# Tuning a nanobody against UPF0235 protein A3F68_07200

A lone tryptophan marks the binding site on UPF0235 protein A3F68_07200, a target from unclassified Acidobacteriota. It sits on a strand, in a patch shared with a methionine and a helix, and the site continues across neighbouring strands to a lysine-bearing loop.

Target sequence: MTILVHVQPRAKQTKIVMDSSGGWKLYLTAPPVDGKANEACIHFLAKELHIPRSKVRLISGIKSRKKVFAIDGITDQEFRRLLG

Starting nanobody: QVQLQESGGGLVQAGGSLRLSCTTSGFTSSIKAISWFRQAPGEEREFVGAIMTEDGITDYADSVKGRFTISRDNAKNTFYLQMNSLKTEDTAVYYCAAFAPPPGRPWLLKPYWGQGTQVTVSS

Backbone model:
Amino acid sequence: MTILVHVQPRAKQTKIVMDSSGGWKLYLTAPPVDGKANEACIHFLAKELHIPRSKVRLISGIKSRKKVFAIDGITDQEFRRLLG
Amino acid sequence: QVQLQESGGGLVQAGGSLRLSCTTSGFTSSIKAISWFRQAPGEEREFVGAIMTEDGITDYADSVKGRFTISRDNAKNTFYLQMNSLKTEDTAVYYCAAFAPPPGRPWLLKPYWGQGTQVTVSS
Repeated sequence: MTILVHVQPRAKQTKIVMDSSGGWKLYLTAPPVDGKANEACIHFLAKELHIPRSKVRLISGIKSRKKVFAIDGITDQEFRRLLG
Repeated sequence: QVQLQESGGGLVQAGGSLRLSCTTSGFTSSIKAISWFRQAPGEEREFVGAIMTEDGITDYADSVKGRFTISRDNAKNTFYLQMNSLKTEDTAVYYCAAFAPPPGRPWLLKPYWGQGTQVTVSS
């Protein structure tokens, strides 16, 4: 499955919420340095979904705060239950 | 029905330029990203660049930075890959992919692929 994530760096706590447009907003405590922010997204998503990090891949948006991730090894129903 | 069609491929000499087009049609939800990939014979498909449609920010693979530019023409539902200073290493089939929510599931994206267009760079 694939999702769009809007990243908000320098937040007080790390969390994910669904926004009003149906996308995902991911708050990160990390600074907005491309490599570190991208790694933090992958780590958080893998942890929250109980899947290996190798199953979370950044497809597009390497330098954008709006990032496209491919996520494998989880069903749409379980994804909604865990993050929705 | 959703369709993506690449065009503009061909044979070009090293140092030359080529502009690829990706024409989109049939989307019922907004496209969130357009990405270009390429695949040379015997190799895995490689990311080339992307445009995030809501903020217009582009990203490029290091191998093409400074040479390739992605742009769009909203009036024609078309995205472009301008390729300058072409090298023989740029020879590949080029694919566009559009990421958009499928009907009824706005929390997801589905990748929609074109069929590809061949680019051949001769020395």

Numbering runs sequentially along each chain and follows no antibody scheme. Nothing here is measured in the lab: the structures and the effect of every substitution are computed.

In the starting model, the binder's CDR3 covers the patch around target Trp24 and the target's first strand, while CDR2 meets target residues Ser60 to Lys66. Each design is built from the current lead, initially this nanobody, and compared with it.

## 1. Trp107→Glu

Binder Trp107, in CDR3, nestles against target Met18, Trp24, Phe79 and Arg80, and its backbone hydrogen-bonds to Gly22 and Trp24. The Trp107→Glu form of the binder is predicted to grip the target far less tightly. No reliable pose emerges, probably because a small, charged side chain cannot replace a broad ring on this largely nonpolar patch.

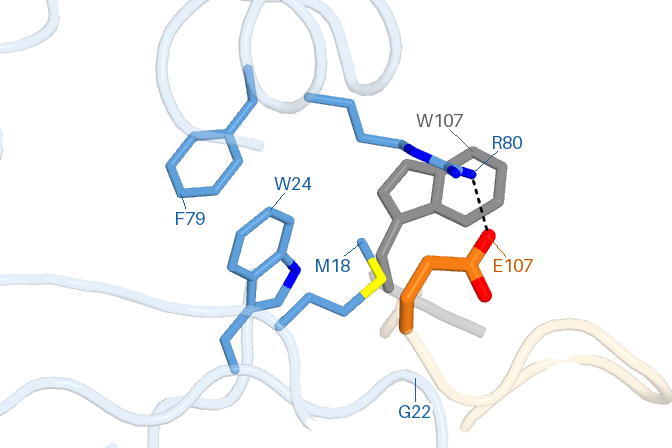
Trp107→Glu, with the old side chain in gray, the new one in orange, and target Met18, Trp24, Phe79 and Arg80 in blue. In every panel, a dashed line is a polar contact in that particular model; some don't hold up in repeat predictions, and the text doesn't count them.

## 2. Arg105→Gln

Binder Arg105, also in CDR3, forms a salt bridge with Asp76 on the target's helix. The predicted affinity conferred by Arg105→Gln trails that of the current lead by a wide margin. The binder cannot be placed with confidence. Glutamine lacks the charge, but one substitution cannot separate that loss from an effect on the loop itself.

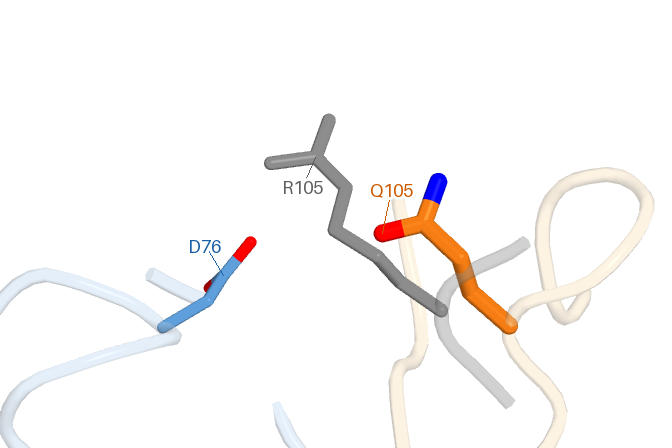
Arg105→Gln beside target Asp76.

## 3. Met52→Gln

In CDR2, binder Met52 lies against target Ser60, Gly61 and Lys66. As far as binding the target goes, Met52→Gln is predicted to be detrimental. The new contacts are uncertain. Glutamine has about the same reach as methionine, so the likely cost is a polar amide in a partly buried spot.

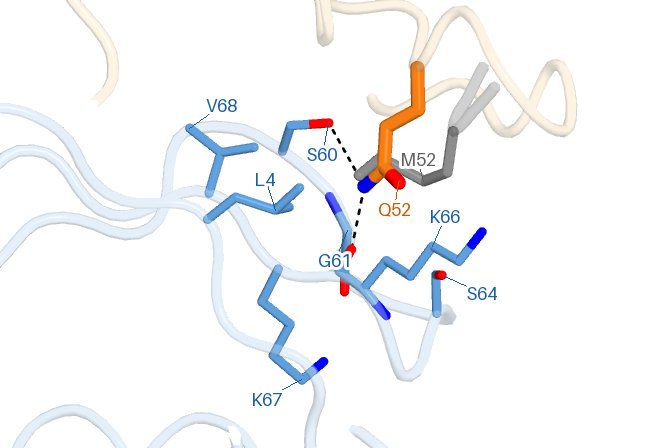
Met52→Gln near target Ser60, Gly61, Ser64 and Lys66.

## 4. Asp59→Phe

Binder Asp59, in CDR2, rests against target Gly61, Ile62 and Lys63 and hydrogen-bonds to their backbone. The Asp59→Phe form is expected to hold the target far less tightly. It finds no convincing pose. A phenyl ring cannot make those hydrogen bonds and may also crowd the loop.

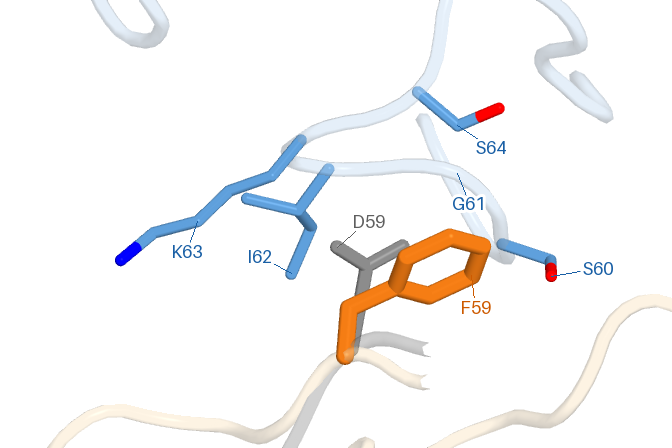
Asp59→Phe alongside target Ser60 through Ser64.

## 5. Asp59→Asn

Asparagine keeps the size of binder Asp59, the partner of the target's loop backbone, while removing its charge. The computed affinity conferred by Asp59→Asn falls far below that of the current lead. There is no dependable pose to inspect, but the result suggests that the loop's backbone NH groups prefer a carboxylate, whose oxygens both accept hydrogen bonds.

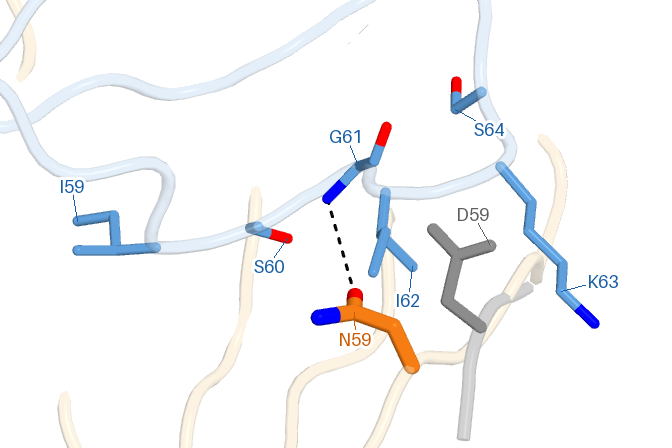
Asp59→Asn alongside target Ile59 through Ser64.

## 6. Phe99→Arg

Binder Phe99, early in CDR3, covers Thr2, Ile59 and Val68 on the target's strands. For predicted binding, Phe99→Arg is strongly detrimental. The complex becomes ill-defined, presumably because these branched side chains suit an aromatic ring and offer no partner for a positive charge.

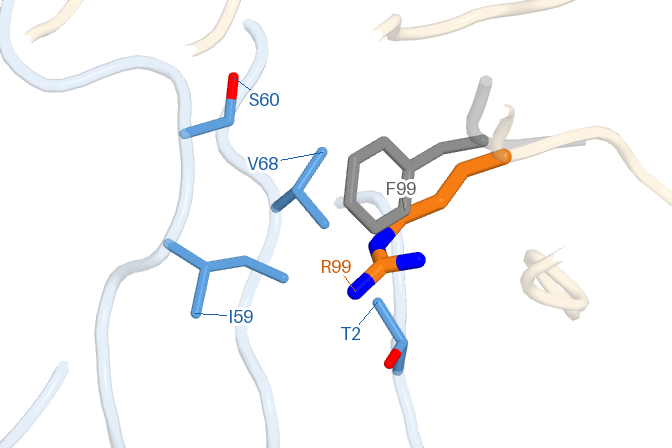
Phe99→Arg with target Thr2, Ile59, Ser60 and Val68.

## 7. Trp107→Leu

This design puts a smaller hydrophobic residue where binder Trp107 touches target Met18, Trp24, Phe79 and Arg80. The Trp107→Leu form is modelled as gripping the target far more loosely. Its placement is unresolved. Hydrophobicity alone seems insufficient, and the patch probably needs the breadth of the indole.

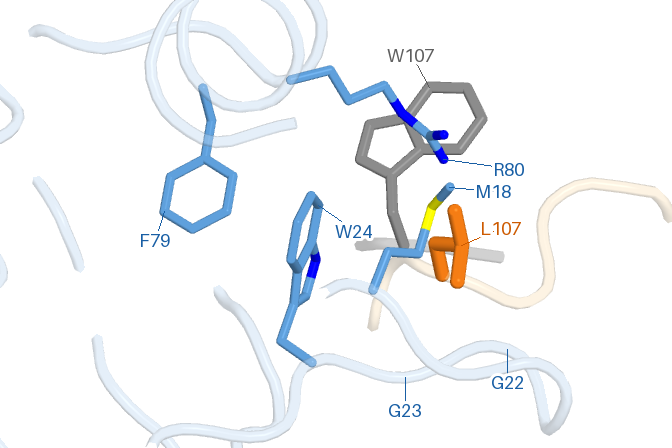
Trp107→Leu among target Met18, Trp24, Phe79 and Arg80.

## 8. Met52→Trp

Here a large ring replaces binder Met52, which lies along target Ser60, Gly61 and Lys66. The expected affinity conferred by Met52→Trp lags far behind that of the current lead. No trustworthy pose results. Taken with the glutamine result, this suggests a need for a side chain that is both nonpolar and slender.

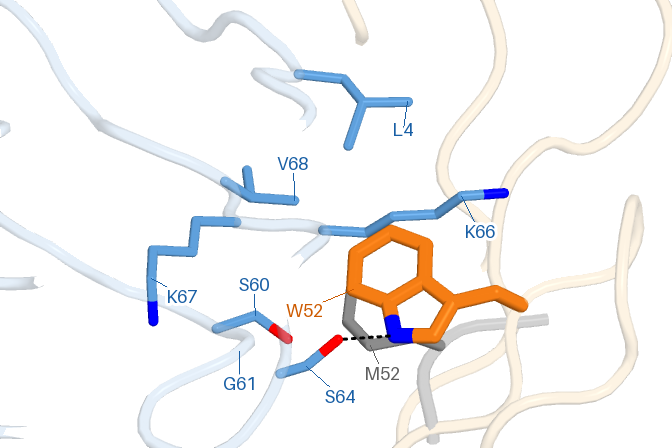
Met52→Trp near target Ser60, Gly61, Ser64 and Lys66.

## 9. Asp59→Tyr

Tyrosine brings a ring and a hydroxyl to the spot where binder Asp59 bonds to the backbone of target Gly61 to Lys63. Where binding is concerned, Asp59→Tyr is computed to be highly detrimental. The pose is again uncertain. Like phenylalanine and asparagine, tyrosine lacks the compact carboxylate, which is the simplest explanation for all three.

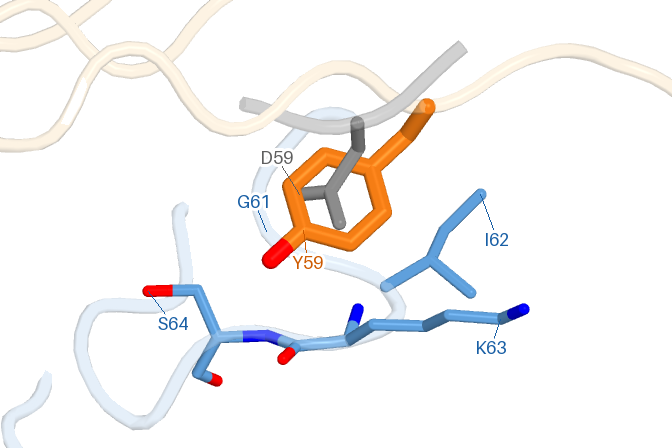
Asp59→Tyr alongside target Gly61 through Ser64.

## 10. Ala50→Val

Binder Ala50, in CDR2, only grazes target Ser60. The Ala50→Val form is predicted to hold the target much less tightly, so the starting nanobody remains the current lead. The variant has no reliable pose of its own. A branched side chain may crowd the target's loop or nearby binder residues.

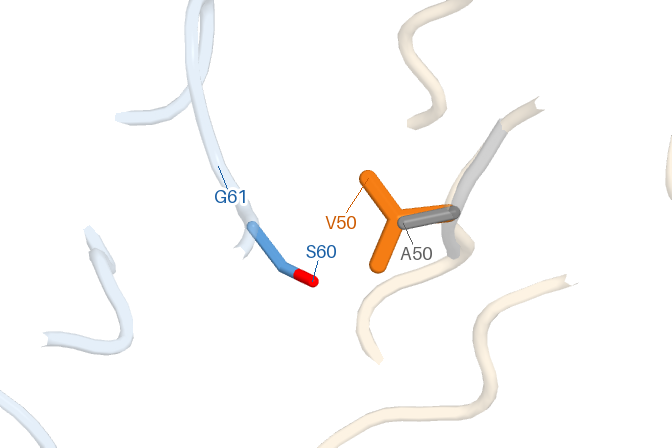
Ala50→Val, laid onto the earlier design's pose, near target Ser60 and Gly61.

## 11. Arg105→Ile

A branched, nonpolar residue now replaces binder Arg105, the salt-bridge partner of target Asp76. The predicted affinity conferred by Arg105→Ile exceeds that of the current lead, and the substitution is carried forward.

Ile105 makes no persistent contact with the target, and binder Trp107 loses its backbone hydrogen bond to target Gly22, so the contacts do not explain the gain. The salt bridge is evidently dispensable, which means lost charge alone cannot account for the glutamine result. Isoleucine may favor a CDR3 shape that glutamine does not.

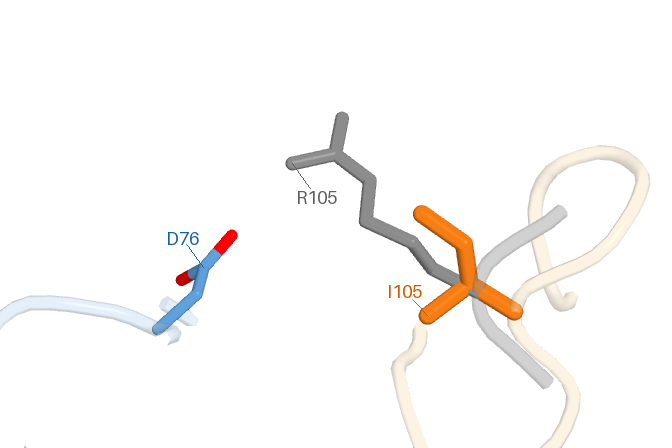
Arg105→Ile beside target Asp76.

## 12. Pro101→Ala

Binder Pro101 sits in CDR3 without any lasting target contact. As far as modelled binding goes, Pro101→Ala is beneficial, and it joins Ile105 in the current lead.

Ala101 also stays clear of the target, but binder Trp107 shifts. It gains contact with target Ile3 and a backbone-to-backbone hydrogen bond with Leu4, while giving up its hydrogen bond to Trp24 and a contact with Asp76. Binder Leu108 parts from target Met1. Removing proline's constraint plausibly lets the loop settle along the target's first strand.

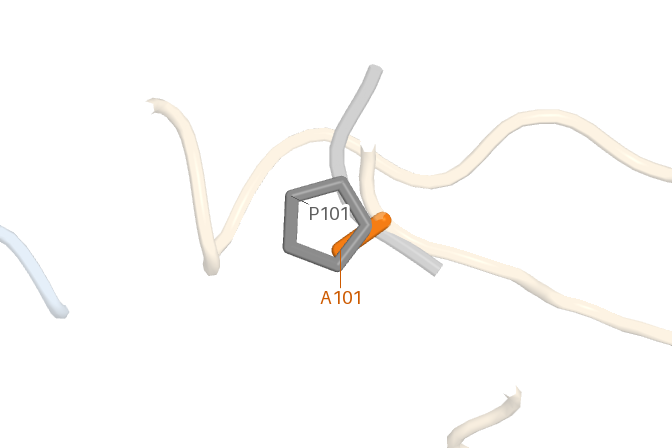
Pro101→Ala, with no target residue close enough to be drawn.

## 13. Asp55→Glu

Binder Asp55, in CDR2, hydrogen-bonds to target Ser64. The Asp55→Glu form is predicted to grip the target about as tightly, and the current lead keeps aspartate. Glu55 bonds to the same serine, so this spot apparently has room for an extra methylene but gains nothing from it.

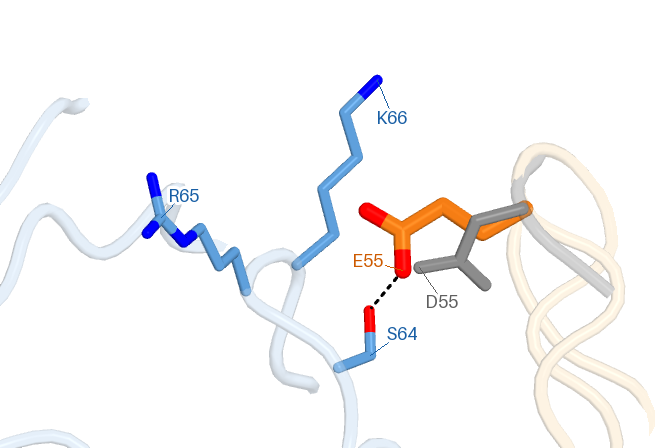
Asp55→Glu near target Ser64, Arg65 and Lys66.

## 14. Ala33→Gly

In CDR1, binder Ala33 lightly brushes target Ser60 and Val68. The computed affinity conferred by Ala33→Gly falls far short of the current lead's. Gly33 has no stable target contact, and binder Ser35 loses its hydrogen bond to target Ser60, although binder Trp107 picks up target Asp76. The alanine may fill a small gap or steady a backbone that glycine loosens.

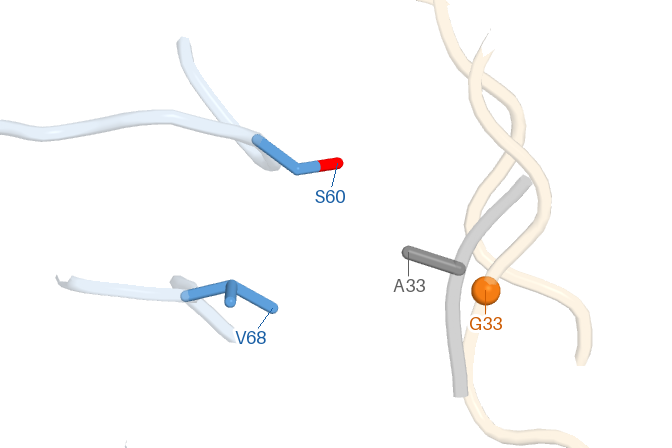
Ala33→Gly with target Ser60 and Val68.

## 15. Pro102→Thr

Binder Pro102, in CDR3, has no consistent contact with the target. For binding, Pro102→Thr is expected to be beneficial, and this design becomes the current lead. Thr102 makes no lasting contact either, while binder Trp107 regains target Asp76 and loses a contact with Met1. As at position 101, the benefit is probably indirect, through the way the loop presents its tryptophan.

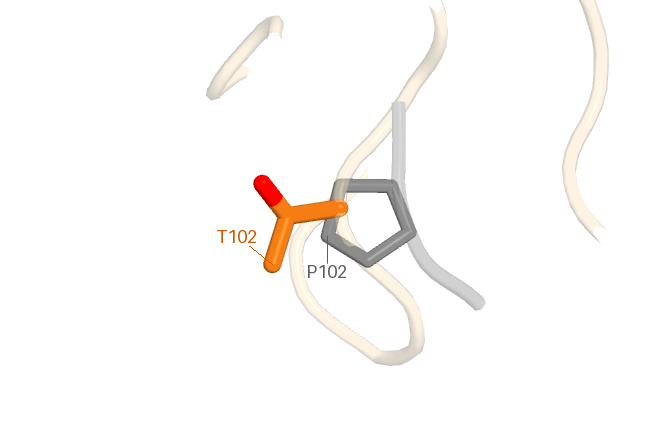
Pro102→Thr, with no target residue near enough to be shown.

## 16. Ala50→Tyr

This design places an aromatic side chain where binder Ala50 just reaches target Ser60. The Ala50→Tyr form is predicted to grip the target less tightly, so alanine stays.

Tyr50 presses against target Ser60, Gly61 and Ile62 and hydrogen-bonds to the backbone of Ile62 and Lys63. Binder Asp59 gains a salt bridge with target Lys63 but loses both its hydrogen bond and its packing with Ile62. The tyrosine seems to displace a better interaction than it supplies. Together with valine, it argues for keeping position 50 small.

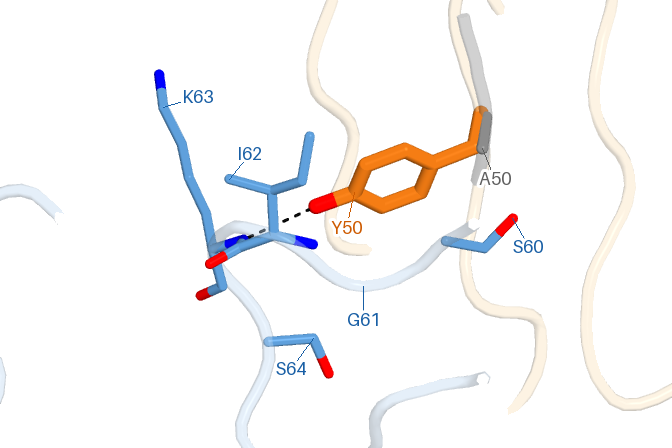
Ala50→Tyr alongside target Ser60 through Ser64.

## 17. Trp107→Leu

In the altered CDR3, binder Trp107 touches target Ile3, Met18, Trp24, Asp76, Phe79 and Arg80, and pairs its backbone with that of Leu4. The modelled affinity conferred by Trp107→Leu trails far behind that of the current lead. Once more the binder has no well-defined pose, suggesting that the changes to the loop have not relieved its dependence on the indole.

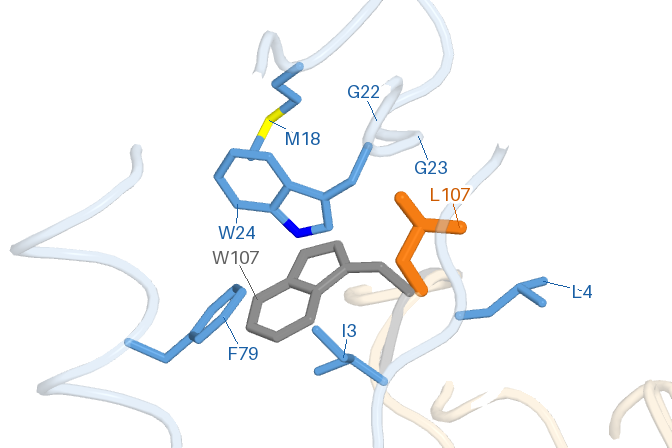
Trp107→Leu among target Ile3, Leu4, Met18, Trp24 and Phe79.

## The resulting nanobody

The best design overall is design 15, carrying Pro101→Ala + Pro102→Thr + Arg105→Ile. It is predicted to bind far better than the starting nanobody, although confidence in its modelled interface is only moderate.

Final sequence: QVQLQESGGGLVQAGGSLRLSCTTSGFTSSIKAISWFRQAPGEEREFVGAIMTEDGITDYADSVKGRFTISRDNAKNTFYLQMNSLKTEDTAVYYCAAFAATPGIPWLLKPYWGQGTQVTVSS

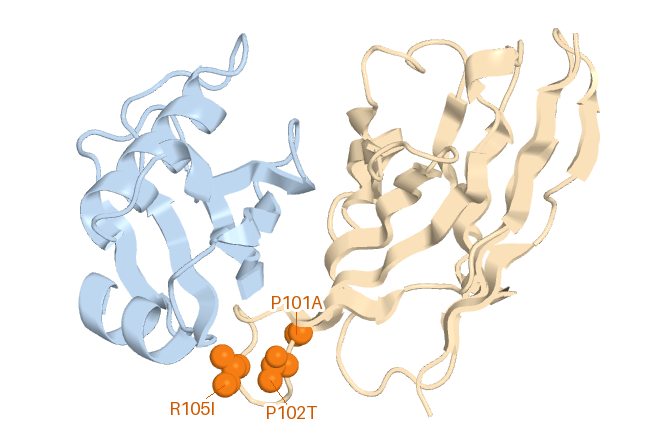
The whole final complex, with the target in pale blue, the binder in pale orange and the side chains that differ from the start as orange spheres.

## What this target wants from a binder

The predictions favor large aromatic side chains on the target's nonpolar surfaces: binder Trp107 on the patch around target Trp24, and binder Phe99 over target Thr2, Ile59 and Val68. Binder Leu108 and Leu109 extend this contact along the target's first strand, though neither is varied here.

Along target Ser60 to Lys66, they favor a binder with a compact carboxylate at 59, a slender nonpolar chain at 52, and alanine at 33 and 50. Either acidic residue serves at 55. Within CDR3 they prefer Ala101, Thr102 and Ile105, which probably help by shaping the loop, since none makes sustained contact with the target.

They disfavor shrinking binder Trp107, replacing either aromatic anchor with a charged residue, removing the carboxylate at 59, adding bulk at 50 or 52, making 52 polar, and trimming 33 to glycine.